Side-chain changes in a minibinder against an AraC-like DNA-binding protein

The binder covered a largely helical surface of an AraC-like DNA-binding protein from Janibacter alkaliphilus, where exposed leucines and alanines lay between polar and charged side chains. All structures and binding outcomes described here were computed, and none was measured.

Target sequence, possibly one domain of the protein: MVLRGDDLDAVAADDDPQQRAYAQRLLASLASAEETTRTAQVRRLVTVLLPTGRCSAPRVAASLGVERRTLQRWLGAEGETFGGVVTQVRRDRAEGLLIEGRQSLIEVAEALGFTEPSSFSRWFSGEYGVSPSAWQRSR

Starting binder, 83 residues: SRRRRRSYRLVKYILEIVKEEDFPPEVLLLALADVVSDIEDPEELEDVEELIEEASKDFGPDYKRVLDAVVRFIRSLLRRHRQ

Predicted starting complex, target first:
Amino acid sequence: MVLRGDDLDAVAADDDPQQRAYAQRLLASLASAEETTRTAQVRRLVTVLLPTGRCSAPRVAASLGVERRTLQRWLGAEGETFGGVVTQVRRDRAEGLLIEGRQSLIEVAEALGFTEPSSFSRWFSGEYGVSPSAWQRSR
Amino acid sequence: SRRRRRSYRLVKYILEIVKEEDFPPEVLLLALADVVSDIEDPEELEDVEELIEEASKDFGPDYKRVLDAVVRFIRSLLRRHRQ
């Protein structure tokens, strides 16, 4: 009678024990302090929050369960600032989106968390020395 | 098909496991962001949004803030699909 119980368990609808095990491993991996710096955690949060229009130091600090001053202290210990992390994420995303060329400059500005396209253009020109359109054309 | 709902099931399991074990809120945020970022089907994104909103009722305030952030991220992804 060795396998009859196993057969019944195998018919359990909509359960996927392999996917549940994967979810467990994902959570355990992300919980490991050895694999993630404070700056790396903040960068990932900024990447997610930036296109929502709600990426700010207070909101990121709240997501981590700390005060804004604590967040600033954590980043400072690693030689970073919140503004520096935001700029780094914006640079990485801006170049990728402009190279793809599938979105308007207005849509790129929104994806990077700028409320107005003029703010994006000024920021980009300051960071790259040329306008977004000129940069895109010179690829 | 089973592939079509894979991300939905992963989100469901992540929420269940976090309720059963003491994972920090930031770990929940990172895990959900990872799974949600890979969803291409807008209908699956909508289903996941509803799942997270319903599950949020069972979580305390620090976790609710995290889940609200993920819902807002999903809404931003859905806006991009409509363009």
């Amino acid at each position: 009678m060795v396998l009859r119980g196993d057969d019944l368990d195998a018919v359990a609808a909509d359960d996927d024990p392999q996917q549940r095990a994967y979810a467990q491993r994902l959570l355990a991996s992300l919980a490991s302090a050895e694999e993630t710096t404070r700056t790396a955690q903040v960068r990932r949060l900024v990447t997610v929050l930036l296109p929502t229009g709600r990426c700010s130091a207070p909101r990121v600090a709240a997501s981590l369960g700390v005060e804004r001053r604590t967040l600033q202290r954590w980043l400072g210990a690693e030689g970073e600032t919140f503004g520096g992390v935001v700029t780094q994420v914006r640079r990485d995303r801006a170049e990728g989106l402009l190279i793809e060329g599938r979105q308007s400059l207005i849509e790129v500005a929104e994806a990077l968390g700028f409320t107005e396209p003029s703010s994006f253009s000024r920021w980009f020109s300051g960071e790259y020395g040329v306008s977004p359109s000129a940069w895109q054309r010179s690829r | 098909s089973r592939r079509r709902r894979r991300s939905y099931r992963l989100v469901k399991y992540i929420l269940e496991i976090v309720k059963e074990e003491d994972f920090p809120p930031e770990v929940l945020l990172l895990a959900l962001a990872d799974v949600v970022s890979d969803i291409e089907d807008p209908e699956e994104l909508e289903d996941v949004e509803e799942l997270i909103e319903e599950a949020s009722k069972d979580f305390g305030p620090d976790y609710k803030r995290v889940l609200d952030a993920v819902v807002r991220f999903i809404r931003s992804l859905l806006r991009r699909h409509r363009q």

The binder's first helix lay along target Q19 to L27, its second met target L30 and L45, and its fourth reached target T52 and R54. This design was the first parent sequence, and a mutant replaced the parent only if its prediction was better.

The first mutant changed E to N at position 26, R to S at 72 and F to V at 73. Predicted binding was essentially unchanged. The binder sat differently, with N26 against target L3 instead of L64, S72 away from target T52 and R54, and V73 against target V11. The new arrangement therefore said little about the original site.

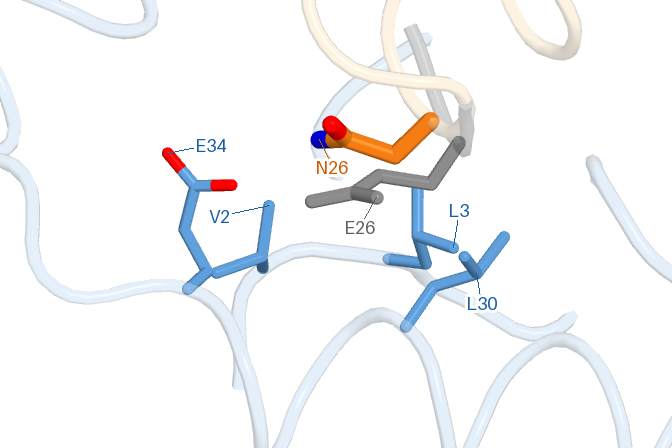
E to N at position 26 with target V2, L3, L30 and E34, the old binder laid onto the new pose (old side chain gray, new orange, target blue). These views use one predicted model apiece and draw its polar contacts as dashes; the text follows the consensus of the predictions, so the two can differ.

Changing E to H at position 16, F to M at 23 and L to F at 29 was expected to reduce affinity. In the parent, E16 paired with target R20, F23 rested on target L27, A28 and A31, and L29 met target L45. The mutant could not be placed reliably, leaving the cause unresolved.

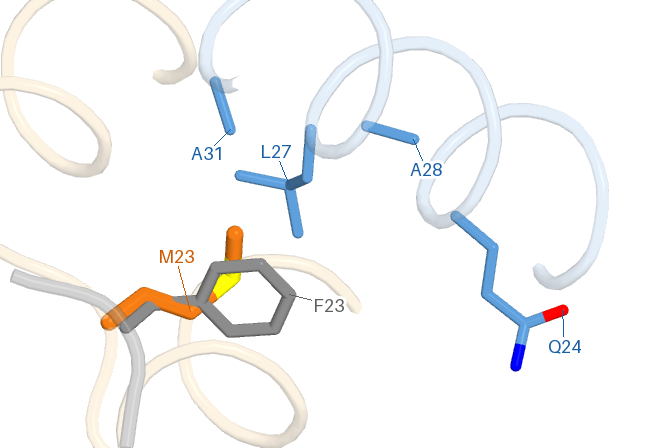
F to M at position 23, with target Q24, L27, A28 and A31.

A mutant with Y to F at position 13, F to Y at 23 and R to S at 72 came out level in the prediction. The binder shifted, and F13 lost the hydrogen bond to the backbone of target D16. Meanwhile Y23 hydrogen-bonded to target Q24, and S72 to target R54. These new bonds brought no net gain.

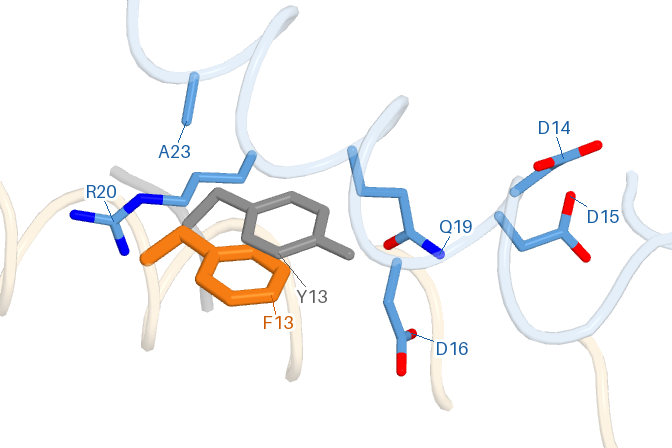
Y to F at position 13, with target D14, D15, D16, Q19, R20 and A23.

With R to N at position 9, P to S at 25 and R to Y at 72, predicted binding was reduced. R9 had hydrogen-bonded to target Q19 and R72 had lain against target T52 and R54, while P25 had no lasting contact. The mutant's placement was too uncertain to show which change mattered.

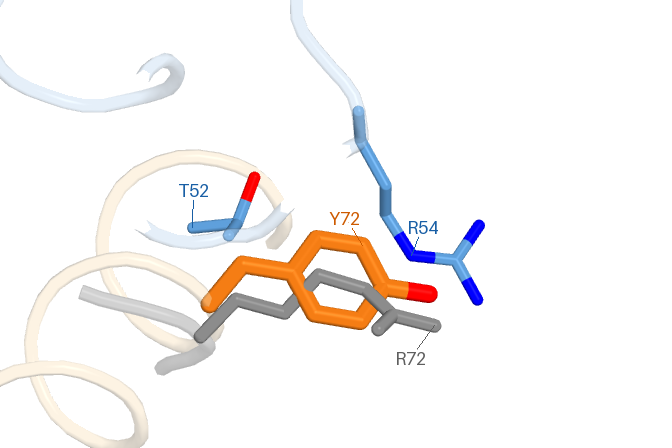
R to Y at position 72, with target T52 and R54.

Combining E to W at position 16, V to K at 35 and R to F at 65 left predicted binding about the same. The binder moved, and the salt bridges from its positions 16 and 20 to target R20 disappeared. K35 hydrogen-bonded to target Y22, F65 met target R59 and binder D68 paired with target R54, perhaps offsetting the losses.

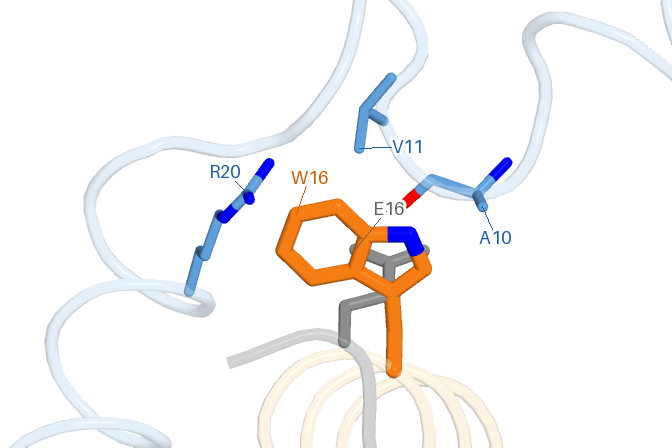
E to W at position 16, with target A10, V11 and R20.

Y to F at position 13, made alone, had little effect on predicted binding. The ring stayed against target Q19 and R20. Removing its hydroxyl cost the hydrogen bond to target D16, but binder R9 formed a salt bridge with that residue. The hydroxyl appeared dispensable.

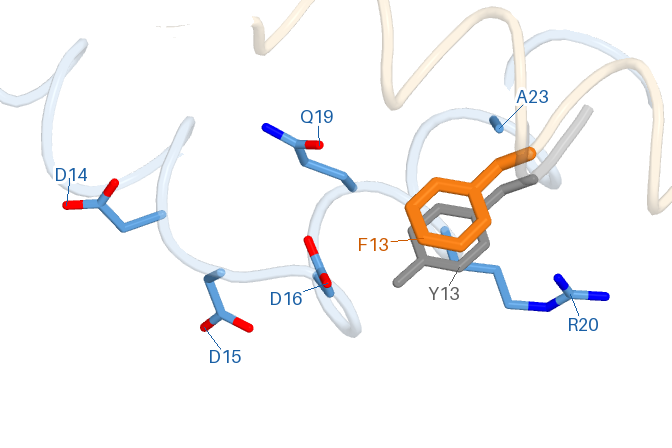
Y to F at position 13, with target D14, D15, D16, Q19, R20 and A23.

R to S at position 72, also alone, finished even with the parent sequence in the prediction. Serine kept the contact with target T52 and removed a positive charge from beside target R54. It also lost the contact with R54, which may have cancelled any relief from repulsion.

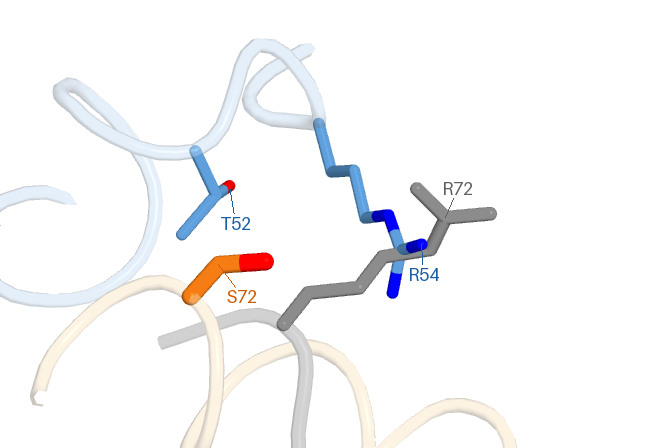
R to S at position 72, with target T52 and R54.

After a change of Y to H at position 13, predicted binding was again unchanged. Histidine hydrogen-bonded to target D16 and still lay on target Q19 and R20, although binder L10 and F23 lost some packing. This site seemed to accept flat rings of differing polarity.

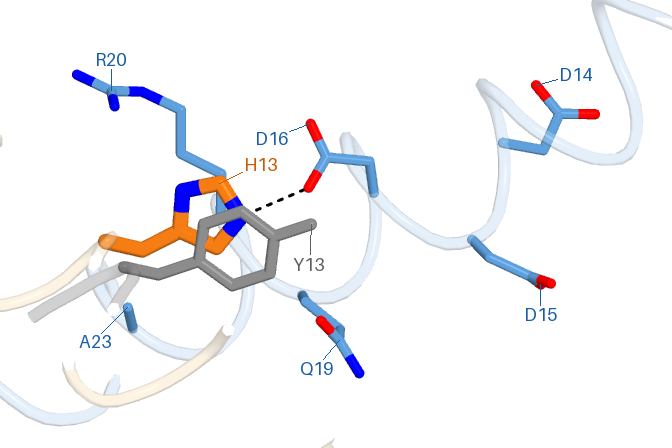
Y to H at position 13, with target D14, D15, D16, Q19, R20 and A23.

The next mutant carried Y to F at position 13, E to N at 26 and S to V at 76, and came out ahead in the prediction. F13 stayed on target Q19 and R20. Where E26 had met only target L64, N26 also reached target L45 and S63, forming a backbone-to-backbone hydrogen bond with S63. V76 settled against target P51, which serine had only grazed, and binder D68 paired with target R54. Since F13 alone had been neutral, the closer fit at 26 and 76 was a plausible explanation, though neither was isolated. All three changes entered the parent sequence.

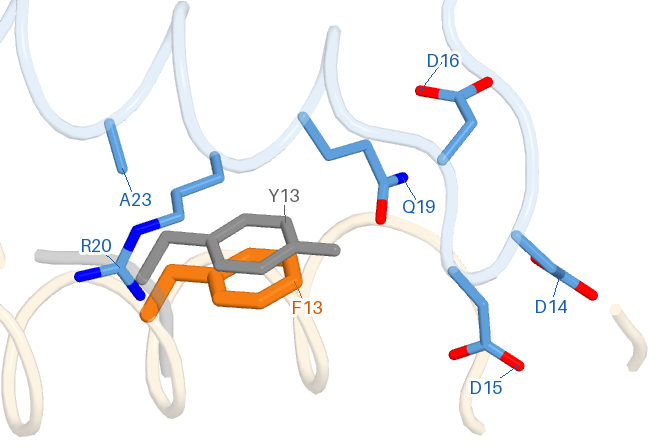
Y to F at position 13, with target D14, D15, D16, Q19, R20 and A23.

R to G at position 5, R to A at 72 and L to R at 78 together were expected to reduce affinity greatly. No dependable complex emerged. Of these residues only R72 had steadily touched the target, at T52 and R54, and serine had been tolerated there. The contacts did not explain so large a loss.

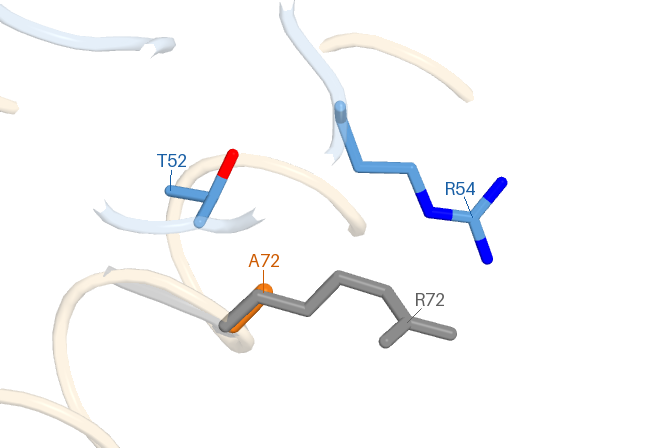
R to A at position 72 with target T52 and R54, the mutant laid onto the earlier design's pose.

Changing L to V at position 10, F to Y at 23 and A to L at 69 was expected to enhance affinity. V10 kept target Q19 and Y22 and added A23. Y23 hydrogen-bonded to target Q24 while remaining on L27 and A31. L69 reached target L49 and R54, where alanine had made little contact. The added nonpolar packing may have outweighed the loss of binder E21's hydrogen bond and D68's salt bridge, but no single change could be credited. This mutant became the parent sequence.

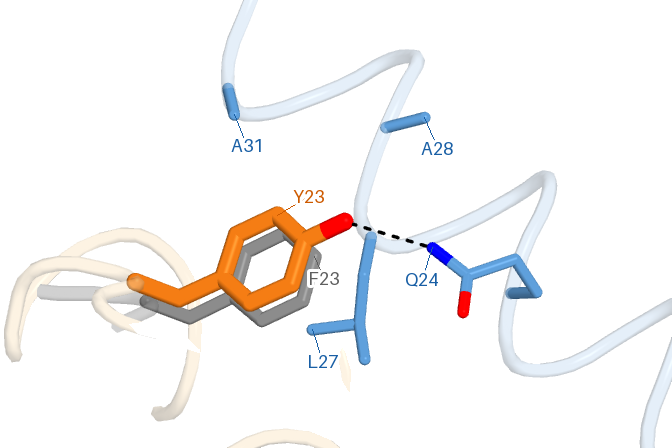
F to Y at position 23, with target Q24, L27, A28 and A31.

With R to K at position 9, L to E at 29 and Q to R at 83, the mutant fell far behind in the prediction. K9 preserved the salt bridge to target D16, and position 83 gave up only a faint contact with target E107. E29 gained a hydrogen bond to target S63, but lost target V48 and put a charge against target L45. Shielding a carboxylate from water is costly, making this the likeliest cause.

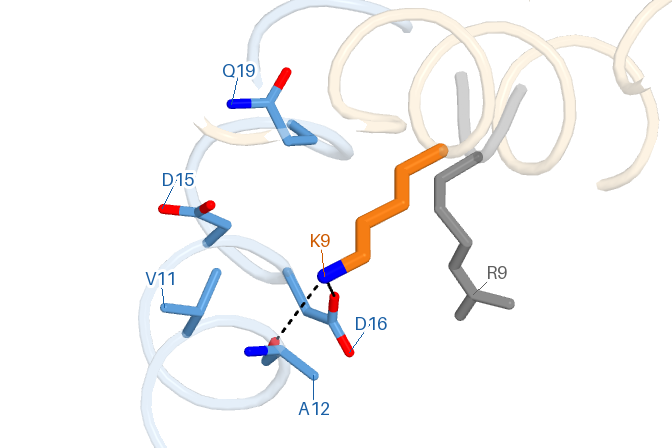
R to K at position 9, with target V11, A12, D15, D16 and Q19.

K to G at position 19 left predicted binding much as it was. Neither residue made lasting contact with the target, and glycine's tendency to loosen helices had no evident effect here.

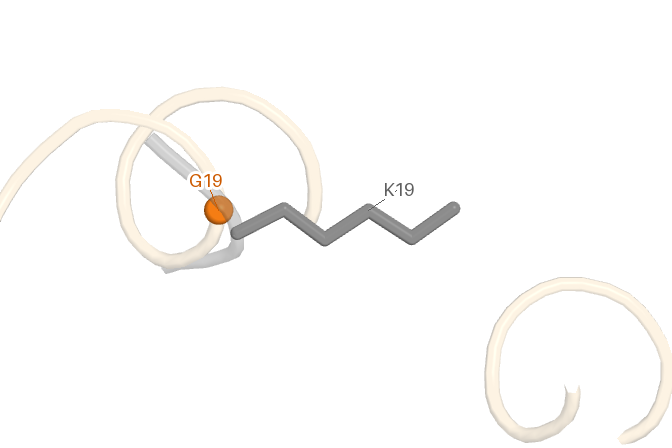
K to G at position 19, with no target residue near enough to be drawn.

When R to S at position 72 was made alone in the current parent sequence, predicted binding was improved. Serine kept target T52 and hydrogen-bonded to target R54, replacing a close approach of like charges, and binder D68 regained its salt bridge to R54. Neither bond had appeared with this change alone in the starting design, so its value probably depended on the surrounding residues. S72 was carried forward.

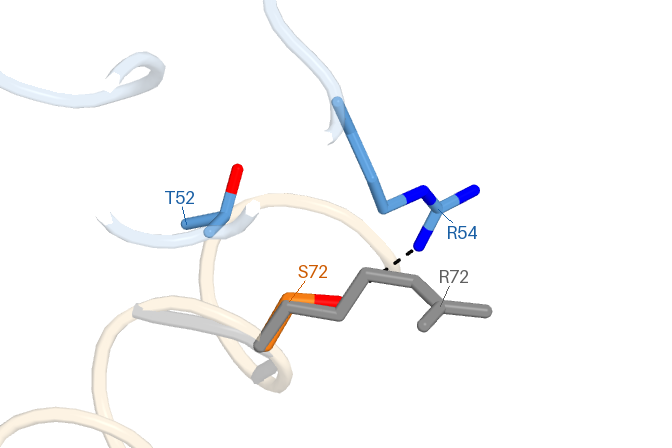
R to S at position 72, with target T52 and R54.

A mutant with V to Y at position 10, Y to N at 23 and L to A at 69 showed sharply reduced predicted binding, and its position on the target was uncertain. Tyrosine may have crowded the space beside target Q19, Y22 and A23. The other changes removed the ring covering target L27 and A31 and shortened the side chain reaching target L49. Their effects could not be separated.

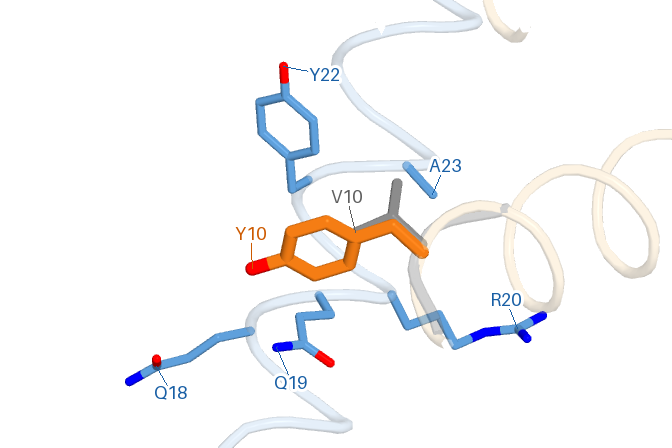
V to Y at position 10 with target Q18, Q19, R20, Y22 and A23, the mutant laid onto the earlier design's pose.

S to R at position 1, R to Y at 9 and R to G at 79 put the mutant behind in the prediction. Position 1 stayed free of the target, and R79 had only brushed target P51. Y9 still touched target Q19, but lost arginine's hydrogen bond to it and the salt bridge to target D16, suggesting that the positive charge was useful.

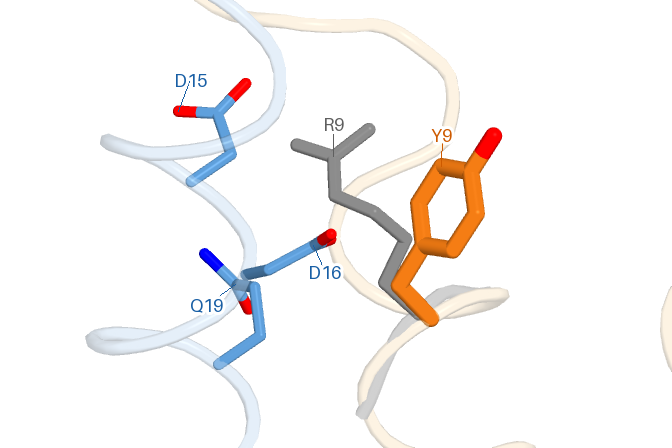
R to Y at position 9, with target D15, D16 and Q19.

Changes of E to V at position 16, L to Q at 30 and D to P at 68 were expected to reduce affinity severely. The salt bridges to target R20 from position 16 and to target R54 from 68 were lost. Polar Q30 kept target L30 but no longer met R44 or L45, and proline may have distorted the fourth helix. The binder shifted, and its N26 lost the backbone bond to target S63. Any of the changes could have contributed.

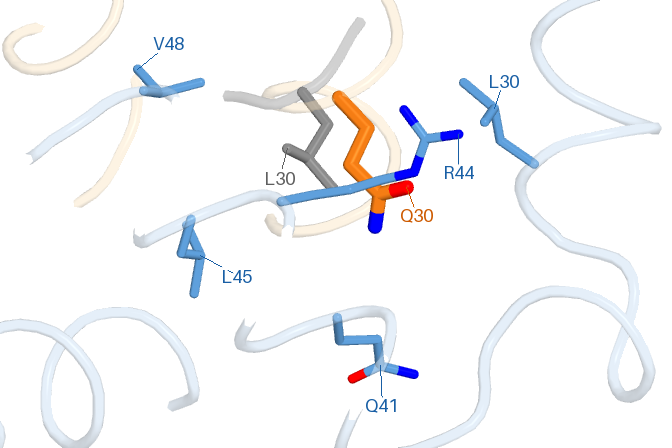
L to Q at position 30, with target L30, Q41, R44, L45 and V48.

R to K at position 9, on its own, left predicted binding unchanged. Lysine lost the hydrogen bond to target Q19 but still lay against it and paired with target D16. Charge thus seemed more important than that bond, and K9 was unlikely to explain the earlier loss alongside E29.

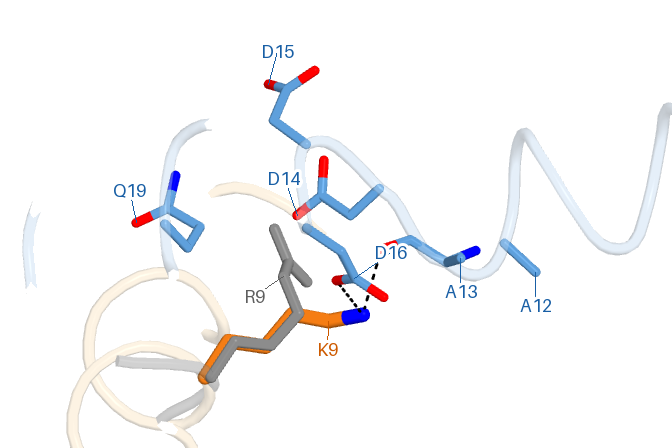
R to K at position 9, with target A12, A13, D14, D15, D16 and Q19.

A mutant combining N to L at position 26, V to I at 27 and L to R at 69 came out far behind in the prediction. L26 lost the backbone bond to target S63, and I27 lost contact with target L27. R69 hydrogen-bonded to target S63 and the backbone of R59, but placed a charge beside target L49. Binder L29 and L30 also lost packing, so the new bonds apparently could not make up for a poorer nonpolar fit.

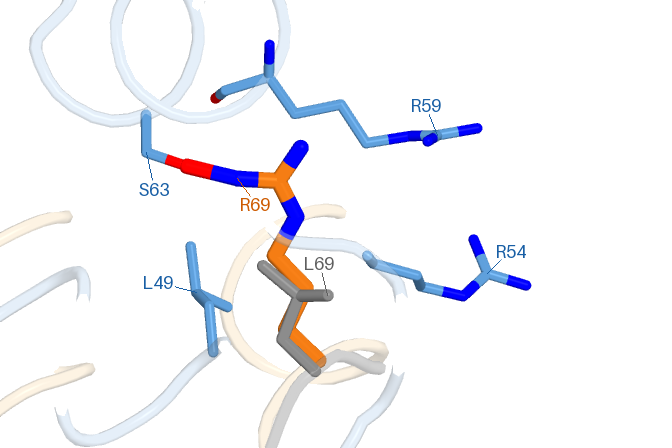
L to R at position 69, with target L49, R54, R59 and S63.

The best design was the parent sequence that had gained V10, F13, Y23, N26, L69, S72 and V76. It came out far ahead of the starting design in the prediction, with a confidently modelled interface.

Final binder: SRRRRRSYRVVKFILEIVKEEDYPPNVLLLALADVVSDIEDPEELEDVEELIEEASKDFGPDYKRVLDLVVSFIRVLLRRHRQ

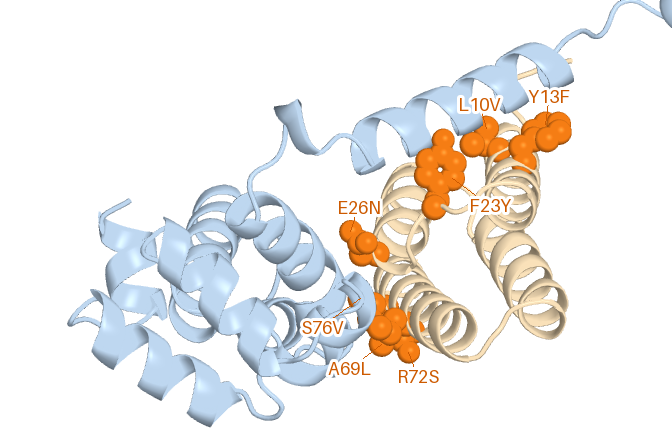
The whole final complex, with the target pale blue, the binder pale orange and side chains that differ from the start as orange spheres.

Overall, the predictions favored a nonpolar center. Binder I14, I17, V18 and V27 covered target L27, while binder L29 and L30 met target L45. Compact valine at 10 suited target Y22 and A23, leucine at 69 reached target L49, and valine at 76 met target P51. Rings fitted at 13 and 23, with a hydroxyl optional at 13.

Around that center, the predictions favored polar side chains matched to their neighbors: arginine or lysine at 9 for target D16, asparagine at 26 beside target S63, and aspartate at 68 with serine at 72 for target R54. Glutamates at 16 and 20 paired with target R20, though other contacts seemed able to replace them. The predictions disfavored mutants with charged or polar residues at 29, 30 or 69, a bulky ring at 10, no positive charge at 9, or proline at 68. Each of those came with other changes, so they were cautions rather than isolated effects.